# Nanobody variants against glycine cleavage system H protein

The target is the glycine cleavage system H protein from Hyphomicrobiales.

Target sequence: MLRFTEEHEWLKLDGEIATVGITSHAAEQLGDLVFVELPKVGAVLTKGEAAAVVESVKAASDVYAPLDGEVTEINEAVVAAPETVNADPQGAGWLYRMRLKDPSAMEALMDEAAYAAFPK

Starting nanobody, numbered sequentially rather than by an antibody scheme: QVQLQESGGGLVQAGGSLRLSCAASGTISRIYVMGWYRQAPGKERELVASITRLGNTNYADSVKGRFTISRDNAKNTVYLQMNSLKPEDTAVYYCAVGLSYLGFRGGEPDYWGQGTQVTVSS

Co-folded model of the target and the binder:
Amino acid sequence: MLRFTEEHEWLKLDGEIATVGITSHAAEQLGDLVFVELPKVGAVLTKGEAAAVVESVKAASDVYAPLDGEVTEINEAVVAAPETVNADPQGAGWLYRMRLKDPSAMEALMDEAAYAAFPK
Amino acid sequence: QVQLQESGGGLVQAGGSLRLSCAASGTISRIYVMGWYRQAPGKERELVASITRLGNTNYADSVKGRFTISRDNAKNTVYLQMNSLKPEDTAVYYCAVGLSYLGFRGGEPDYWGQGTQVTVSS
Repeated sequence: MLRFTEEHEWLKLDGEIATVGITSHAAEQLGDLVFVELPKVGAVLTKGEAAAVVESVKAASDVYAPLDGEVTEINEAVVAAPETVNADPQGAGWLYRMRLKDPSAMEALMDEAAYAAFPK
Repeated sequence: QVQLQESGGGLVQAGGSLRLSCAASGTISRIYVMGWYRQAPGKERELVASITRLGNTNYADSVKGRFTISRDNAKNTVYLQMNSLKPEDTAVYYCAVGLSYLGFRGGEPDYWGQGTQVTVSS
């Protein structure tokens, strides 16, 4: 199940584990990333708090926790090569994975069609 | 505009401890990095420790294991716990803040405090 937020984050749910990243729209607006900071494995996140930070030469931006959960895995490859996020934001450019507190909360988020129609 | 208010410096004997604190106030954009630099007489200013918004830390080799940096994001406050102090730690310690990671990492924080003297006697 793939869902999107108004903050230009995507979530892909597999069981109770969501993979989280930024959309291609967000990556394009930021420009080439030069720095990515990821949460700690085991961090308990509350929806809306800063979970990651991405920085291009133009700006630094928070990536917000899209739902409540606990971080289970981080993508160390994007820390080593931040440009991967720009090259493949919804694939190899994933940021972290988290176990959702309530997986049904995914159903309130935008699907792909709704996100495509969302004013940007 | 950000104003930095430092406290906690002073005179201490070798082997002692001090805790520095620095609060940021004013019209605050998001602060991505906070940290401490120091400058001993006749030396260039050097980074001592930094901490990112998510809590990732970096330390100068000379202070690893002895100094601990922490921050309270709600108060925009950074702390430096300095243990096992040595005479070579004597310096003016400056609080520093970055509104971007790139500027801070390049040695050019966006804002500086006025500094607090730390003196370690033998």

All structures and effects on binding described here are computed predictions, not measurements.

## T52V, R53Y, N56H and S100G

These edits to the starting design, the first parent, are predicted to destabilize the complex severely. In the parent's CDR2, Thr52 hydrogen-bonds to target Glu37, Arg53 forms a salt bridge with target Asp62, and Asn56 hydrogen-bonds to target Glu37 and Lys40. Ser100 in CDR3 only grazes target Glu55.

The variant has no reliable pose. Losing a positive charge and a hydroxyl beside two target carboxylates is a plausible cause, but the edits cannot be judged separately.

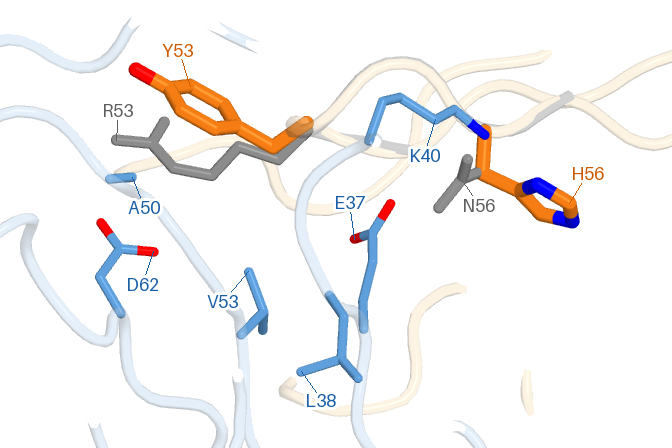
N56H and R53Y on the parent's pose near target Glu37, Lys40 and Asp62, with old side chains gray, new ones orange and target residues blue. In every panel, a dashed line is a polar contact in that particular model; the text follows the consensus of the predictions, so the two can differ.

## Y32L, R53Y, L54D and G55D

A large destabilization of the complex is predicted for this set. In the parent, CDR1 Tyr32 rests on target Val53 and Ala60, while CDR2 Leu54 lies against target Glu37 and the stretch from Ala50 to Val53. Binder Gly55 sits at the edge of Glu37.

No dependable pose emerges. The variant again removes the Arg53 salt bridge and puts aspartates where a largely nonpolar patch meets a target glutamate, so both charge repulsion and lost packing may contribute.

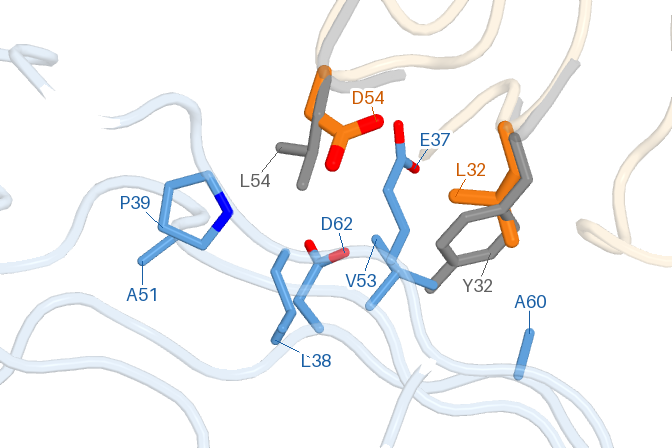
L54D and Y32L, laid onto the parent's pose, with target Glu37, Ala51, Val53 and Ala60.

## S100R

S100R in CDR3 is predicted to stabilize the complex. Where serine hardly reaches target Glu55, arginine packs against both Glu55 and target Ala59. The longer side chain probably fills unused space, and its positive charge suits the acidic neighbour, although the contacts here show packing only. This variant becomes the parent.

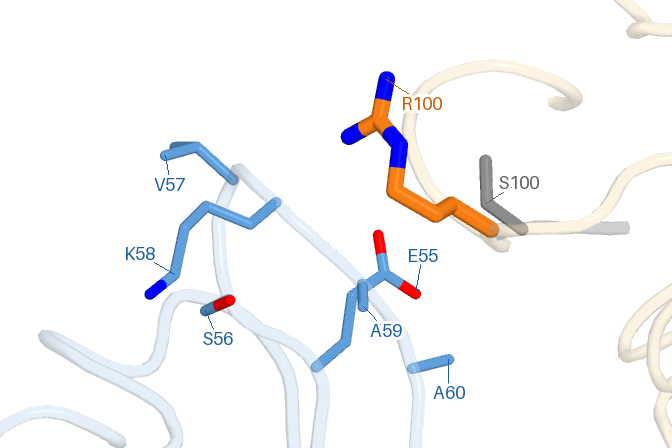
S100R beside the target segment from Glu55 to Ala60.

## T52Y and Y101V

Together, T52Y and Y101V are predicted to stabilize the complex greatly. Binder Tyr52 gives up threonine's hydrogen bond to target Glu37, but packs on both Glu37 and target Phe35. Binder Val101 keeps the old tyrosine's contact with Phe35 and its backbone hydrogen bond to target Glu55.

Nearby, the backbones of binder Arg53 and Leu54 gain hydrogen bonds to Glu37, and Arg53 reaches target Val53. Binder Tyr32 loses its packing on target Asp62, and Leu54 loses target Ala51. Moving aromatic bulk from CDR3 to CDR2 may let CDR2 settle more closely around Glu37, though neither edit can take the credit alone. Both are carried forward in the new parent.

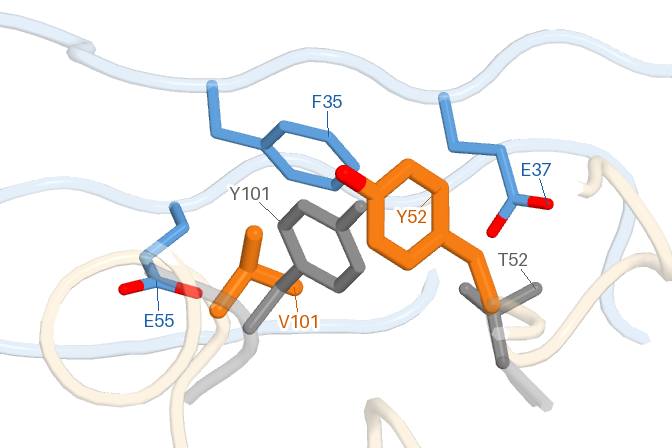
Y101V and T52Y with target Phe35, Glu37 and Glu55.

## Y52F

The prediction for Y52F is a much less stable complex. Unlike the tyrosine, which lies on target Phe35 and Glu37, binder Phe52 holds no consistent contact. Hydrogen bonds to the target backbone also disappear, from binder Tyr32 to Asp62, Asn56 to Leu38 and Arg100 to Val57.

Only a hydroxyl has been removed. It may help position the ring in a partly polar setting, but it makes no identified hydrogen bond to the target, so the contacts do not explain the size of the effect.

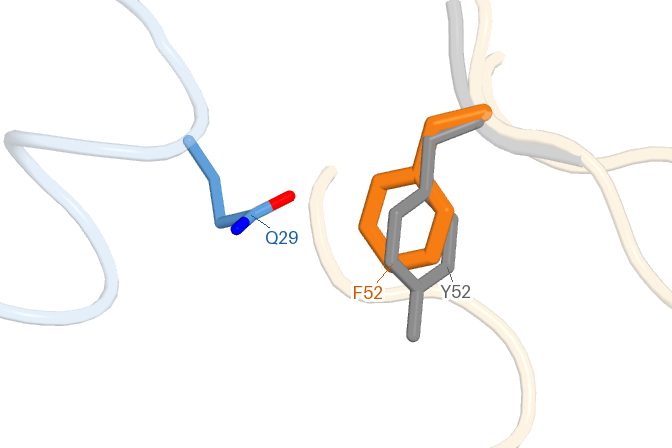
Y52F with target Gln29, the parent laid onto the variant's pose.

## L102V

Predicted stability is essentially unchanged by L102V. Both residues at this CDR3 position make a backbone hydrogen bond to target Glu55, and valine adds packing on target Val34 and Glu55. The extra contact brings no evident benefit, which suggests that the main chain matters more here. The parent keeps Leu102.

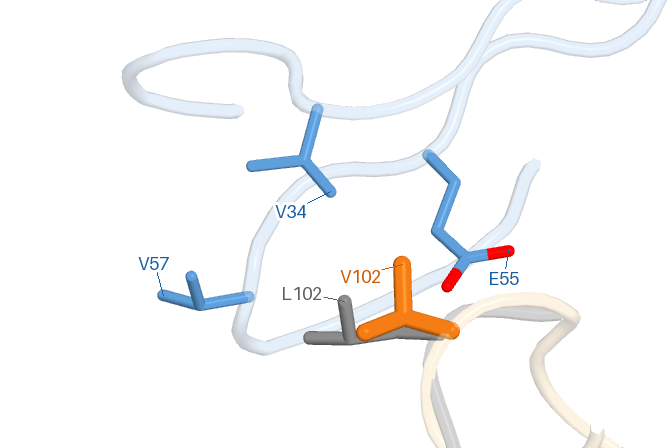
L102V next to target Val34, Glu55 and Val57.

## Y32H and V101S

This pair is predicted to destabilize the complex strongly. Binder Tyr32 packs on target Val53, Ala60 and Ser61 and hydrogen-bonds to the backbone and side chain of Asp62. The shorter histidine retains only Val53 and Ala60. Binder Ser101 preserves valine's contacts and adds a side-chain hydrogen bond to target Glu55.

CDR2 also loosens: Arg53 stops packing on Asp62, and the backbones of Gly55 and Asn56 release target Glu37. The lost reach of tyrosine or a more polar neighbour for target Phe35 could be responsible, and the added hydrogen bond does not compensate.

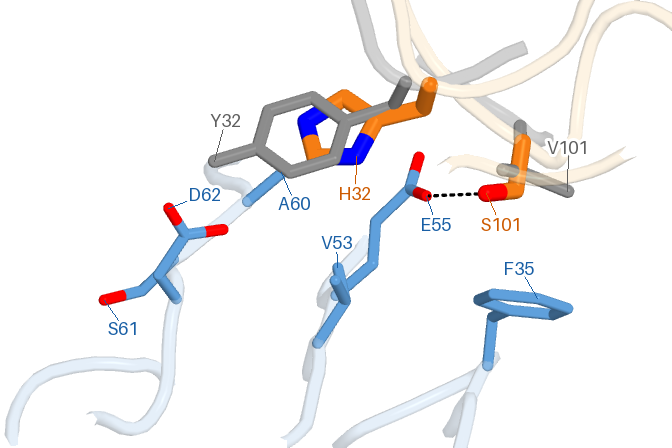
Y32H and V101S with target Phe35, Val53, Glu55, Ala60 and Asp62.

## Y52P

Proline at binder position 52 is predicted to destabilize the complex sharply, and the nanobody can no longer be placed with confidence. The edit removes the aromatic ring from target Phe35 and Glu37. Proline also restricts the backbone and lacks an amide hydrogen, which could distort the adjoining CDR2 residues that hold Glu37.

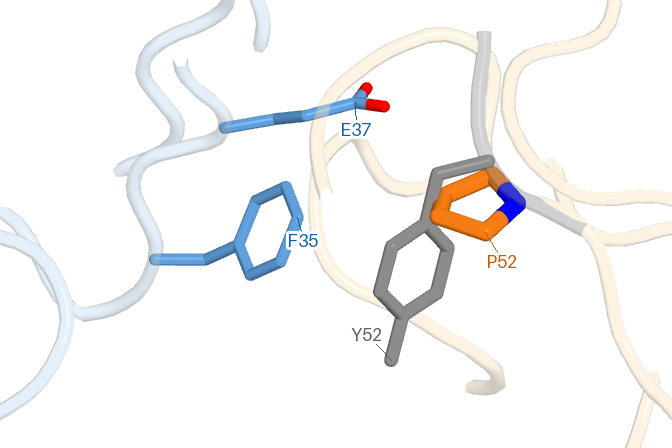
Y52P, laid onto the parent's pose, with target Phe35 and Glu37.

## R30S, Y32V, Y52R and L54I

The complex is predicted to be far less stable with these edits. In the parent, binder Arg30 forms a salt bridge with target Asp62, and Tyr32 hydrogen-bonds to the same residue. Binder Tyr52 covers target Phe35, while Leu54 packs on target Glu37, Leu38, Ala50, Ala52 and Val53.

The variant's pose is too uncertain to assign new contacts. It shortens both CDR1 side chains and reshapes the CDR2 packing surface at once, so no single cause can be identified.

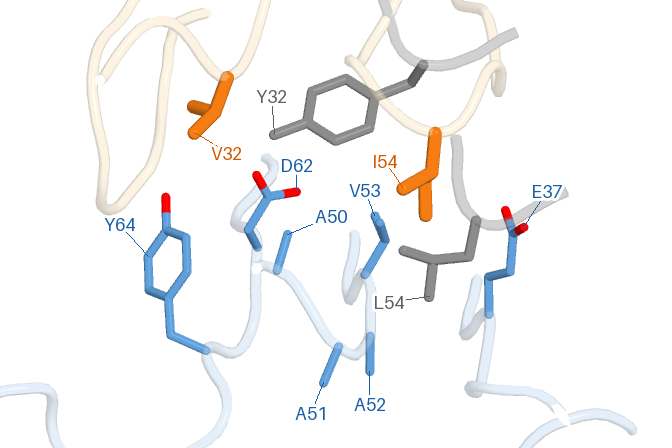
L54I and Y32V with target Glu37, Ala50, Val53, Asp62 and Tyr64.

## L102Q

L102Q is predicted neither to stabilize nor to destabilize the complex appreciably. Binder Gln102 keeps the backbone hydrogen bond to target Glu55 and packs on target Val34. Elsewhere, binder Arg100 loses a salt bridge with Glu55 and a hydrogen bond to the backbone of target Ser56, and binder Arg105 leaves target Phe35.

Tolerance of both glutamine and valine supports a mainly backbone role for position 102. The parent is retained.

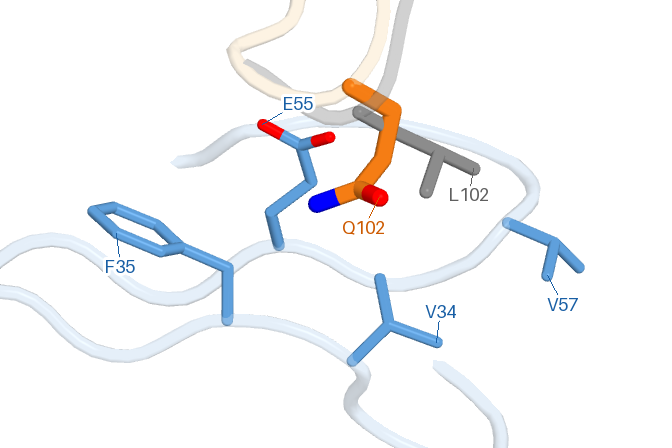
L102Q with target Val34, Phe35, Glu55 and Val57.

## V101I

With V101I, the predicted stability of the complex falls steeply. Like valine, binder Ile101 packs on target Phe35 and makes the backbone hydrogen bond to target Glu55. Binder Leu102 even gains packing on target Val34 and Glu55. These contacts do not account for the loss, although the space beside Phe35 may be sensitive to side-chain shape.

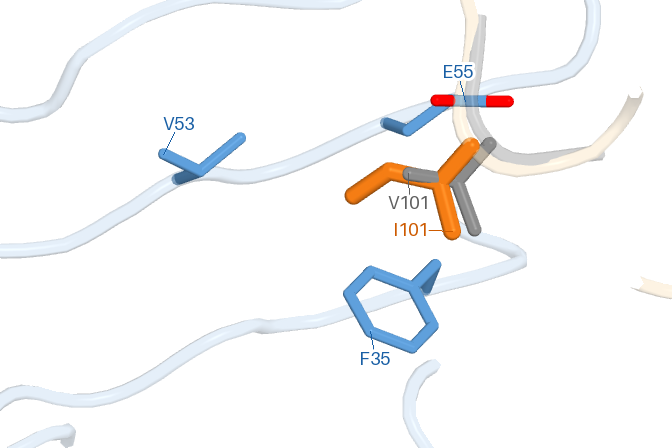
V101I with target Phe35, Val53 and Glu55.

## Y52R and N56R

These two CDR2 arginines are predicted to destabilize the complex. In the parent, Tyr52 packs on target Phe35 and Glu37, and Asn56 hydrogen-bonds to Glu37 and the backbone of target Leu38.

The variant adopts a different pose, with both arginines forming salt bridges to target Glu55. Binder Arg56 also packs on target Ala59 and Ala60 and hydrogen-bonds to the backbone of target Ser56 and Val57. Added positive charge appears to draw CDR2 to another acidic site, at the cost of a better fit around Glu37.

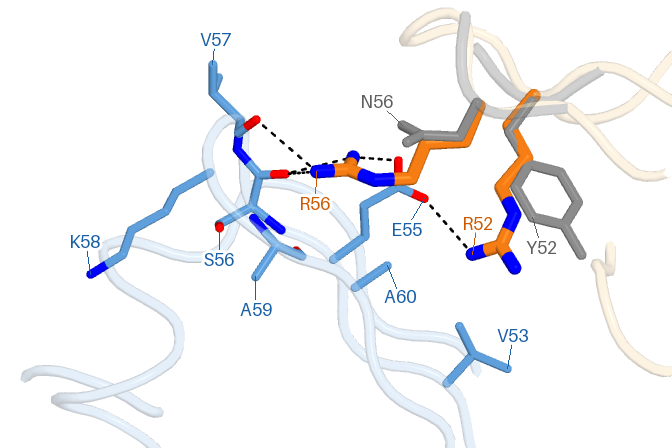
N56R and Y52R with target Val53 and Glu55 through Ala60, the parent laid onto the variant's pose.

## R30K, N58D, L102V and G106R

This combination is predicted to stabilize the complex. In CDR1, Lys30 keeps arginine's salt bridge with target Asp62, trading packing on that residue for a hydrogen bond to target Tyr64. Binder Val102 retains the backbone bond to target Glu55 and adds packing on target Val34. Binder positions 58 in CDR2 and 106 in CDR3 make no lasting target contact before or after.

Since L102V alone is neutral in the prediction, Lys30 is a reasonable candidate for the gain, but indirect effects of the other edits cannot be excluded. All four pass into the new parent.

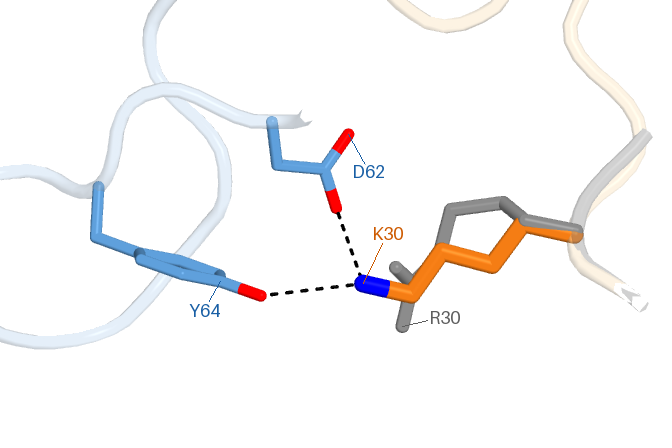
R30K with target Asp62 and Tyr64.

## Y52W and R105L

The predicted complex is about as stable with Y52W and R105L as without them. Binder Trp52 packs on target Phe35 and Glu37 as tyrosine does, whereas Leu105 in CDR3 loses arginine's contact with Phe35.

Other contacts shift in both directions. Binder Tyr32 gains packing on target Asp62, Arg100 reaches target Val57, and Val102 moves from target Val34 to Phe35. The backbones of binder Gly55 and Asn56 lose their bonds to Glu37. Tryptophan, another aromatic with a polar group, seems acceptable in this combination, but the parent stays.

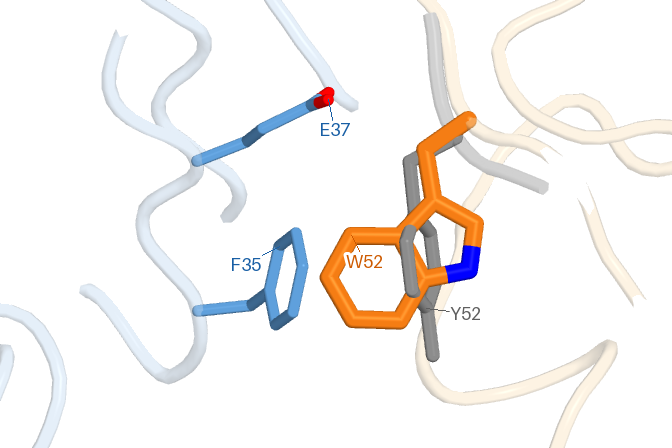
Y52W against target Phe35 and Glu37.

## L54V

Shortening binder Leu54 to valine is predicted to destabilize the complex drastically, leaving no trustworthy pose. Leucine extends across target Glu37, Leu38, Ala50, Ala52 and Val53 while its backbone bonds to Glu37. Valine is also hydrophobic, but it is shorter and branches next to the backbone. The result suggests that this patch needs leucine's reach and shape.

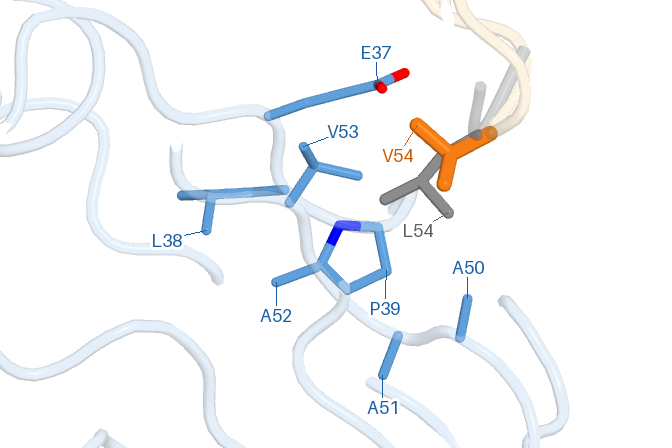
L54V, laid onto the parent's pose, with target Glu37, Leu38 and Ala50 through Val53.

## Y52G

Y52G is predicted to destabilize the complex. Without the ring, binder position 52 loses target Phe35 and only brushes target Glu37. Binder Arg105 also leaves Phe35, while Val102 gains packing on target Glu55.

Reduced coverage of Phe35 is a likely cost. Yet the predicted penalty is smaller than phenylalanine's against the earlier parent, so ring packing alone cannot explain the preferences at this position.

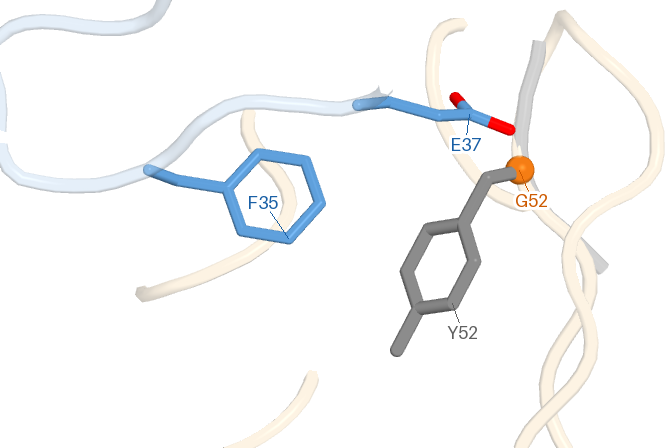
Y52G with target Phe35 and Glu37.

## R105Y

A less stable complex is predicted for R105Y. Binder Arg105 packs on target Phe35, but tyrosine finds no persistent contact, and the backbone of binder Gly55 loses its bond to target Glu37. The flexible arginine may reach Phe35 more easily than a rigid ring. That contact is probably not essential, since it also disappears in the neutral variants L102Q and Y52W with R105L.

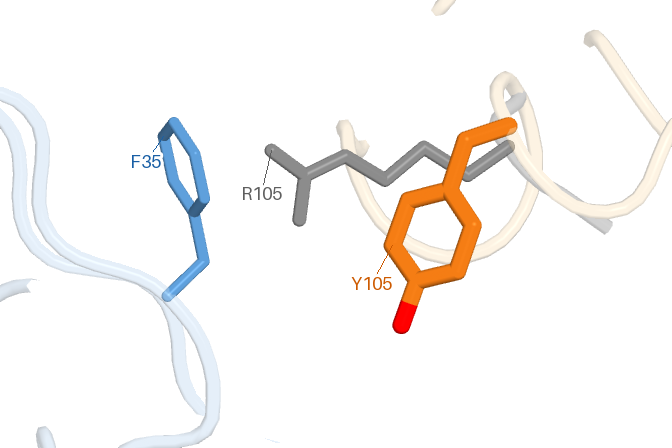
R105Y near target Phe35.

## R53V and V101W

R53V with V101W is predicted to destabilize the complex heavily. Binder Arg53 forms a salt bridge with target Asp62, packs on it and on target Val53, and bonds through its backbone to target Glu37. Its valine replacement makes only glancing contact with target Glu37 and Val53. Binder Trp101 keeps the Phe35 packing and the backbone bond to target Glu55.

Binder Lys30, Tyr32 and Leu54 also lose contact with target Tyr64, Ser61 and Leu38, respectively. The missing salt bridge is a likely contributor, though tryptophan's bulk may also displace the loops.

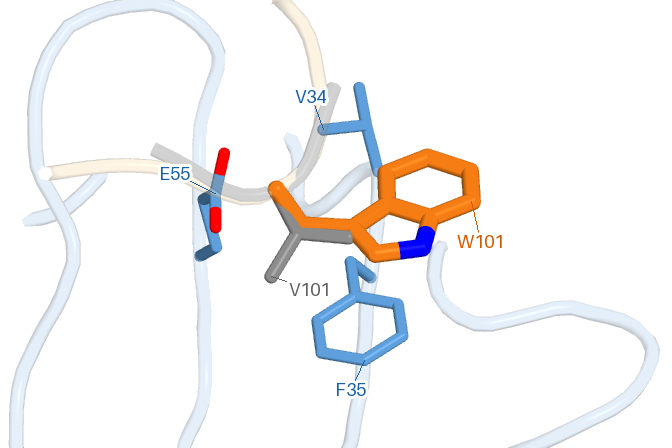
V101W with target Val34, Phe35 and Glu55.

## The resulting design

The best design carries R30K, T52Y, N58D, S100R, Y101V, L102V and G106R. It has a confidently modelled interface and is predicted to form a much more stable complex than the starting nanobody.

Final sequence: QVQLQESGGGLVQAGGSLRLSCAASGTISKIYVMGWYRQAPGKERELVASIYRLGNTDYADSVKGRFTISRDNAKNTVYLQMNSLKPEDTAVYYCAVGLRVVGFRRGEPDYWGQGTQVTVSS

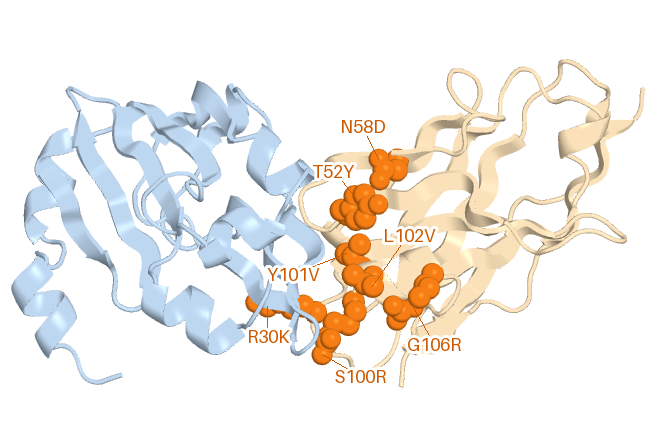
The whole final complex, with the target pale blue, the binder pale orange and side chains that differ from the start as orange spheres.

## What the target wants from a binder

The predictions favor a CDR2 that wraps target Glu37, with backbone hydrogen bonds from binder residues 53 to 56 and a polar Asn56 that also reaches target Leu38 and Lys40. Leucine at binder position 54 suits the neighbouring nonpolar patch. Position 52 favors tyrosine against target Phe35, with tryptophan tolerated alongside R105L.

Around target Asp62, the favored arrangement is positive charge from binder Lys30 and Arg53, with Tyr32 spanning target Val53, Ala60 and Ser61. Support for Arg53 and Tyr32 comes from contacts and combined edits only.

In CDR3, the predictions favor arginine at 100 along target Glu55 to Ala59, and valine at 101 beside Phe35. The backbones of 101 and 102 hold Glu55, while the side chain at 102 can be leucine, valine or glutamine. Arginine is preferred to tyrosine at 105.

The predictions argue against phenylalanine, proline or glycine at binder position 52, and against paired arginines at 52 and 56. Sets of edits that add acids beside Glu37 or remove positive charge near Asp62 also fare poorly. Even conservative swaps need caution, as Y52F, L54V and V101I each carry a large predicted penalty.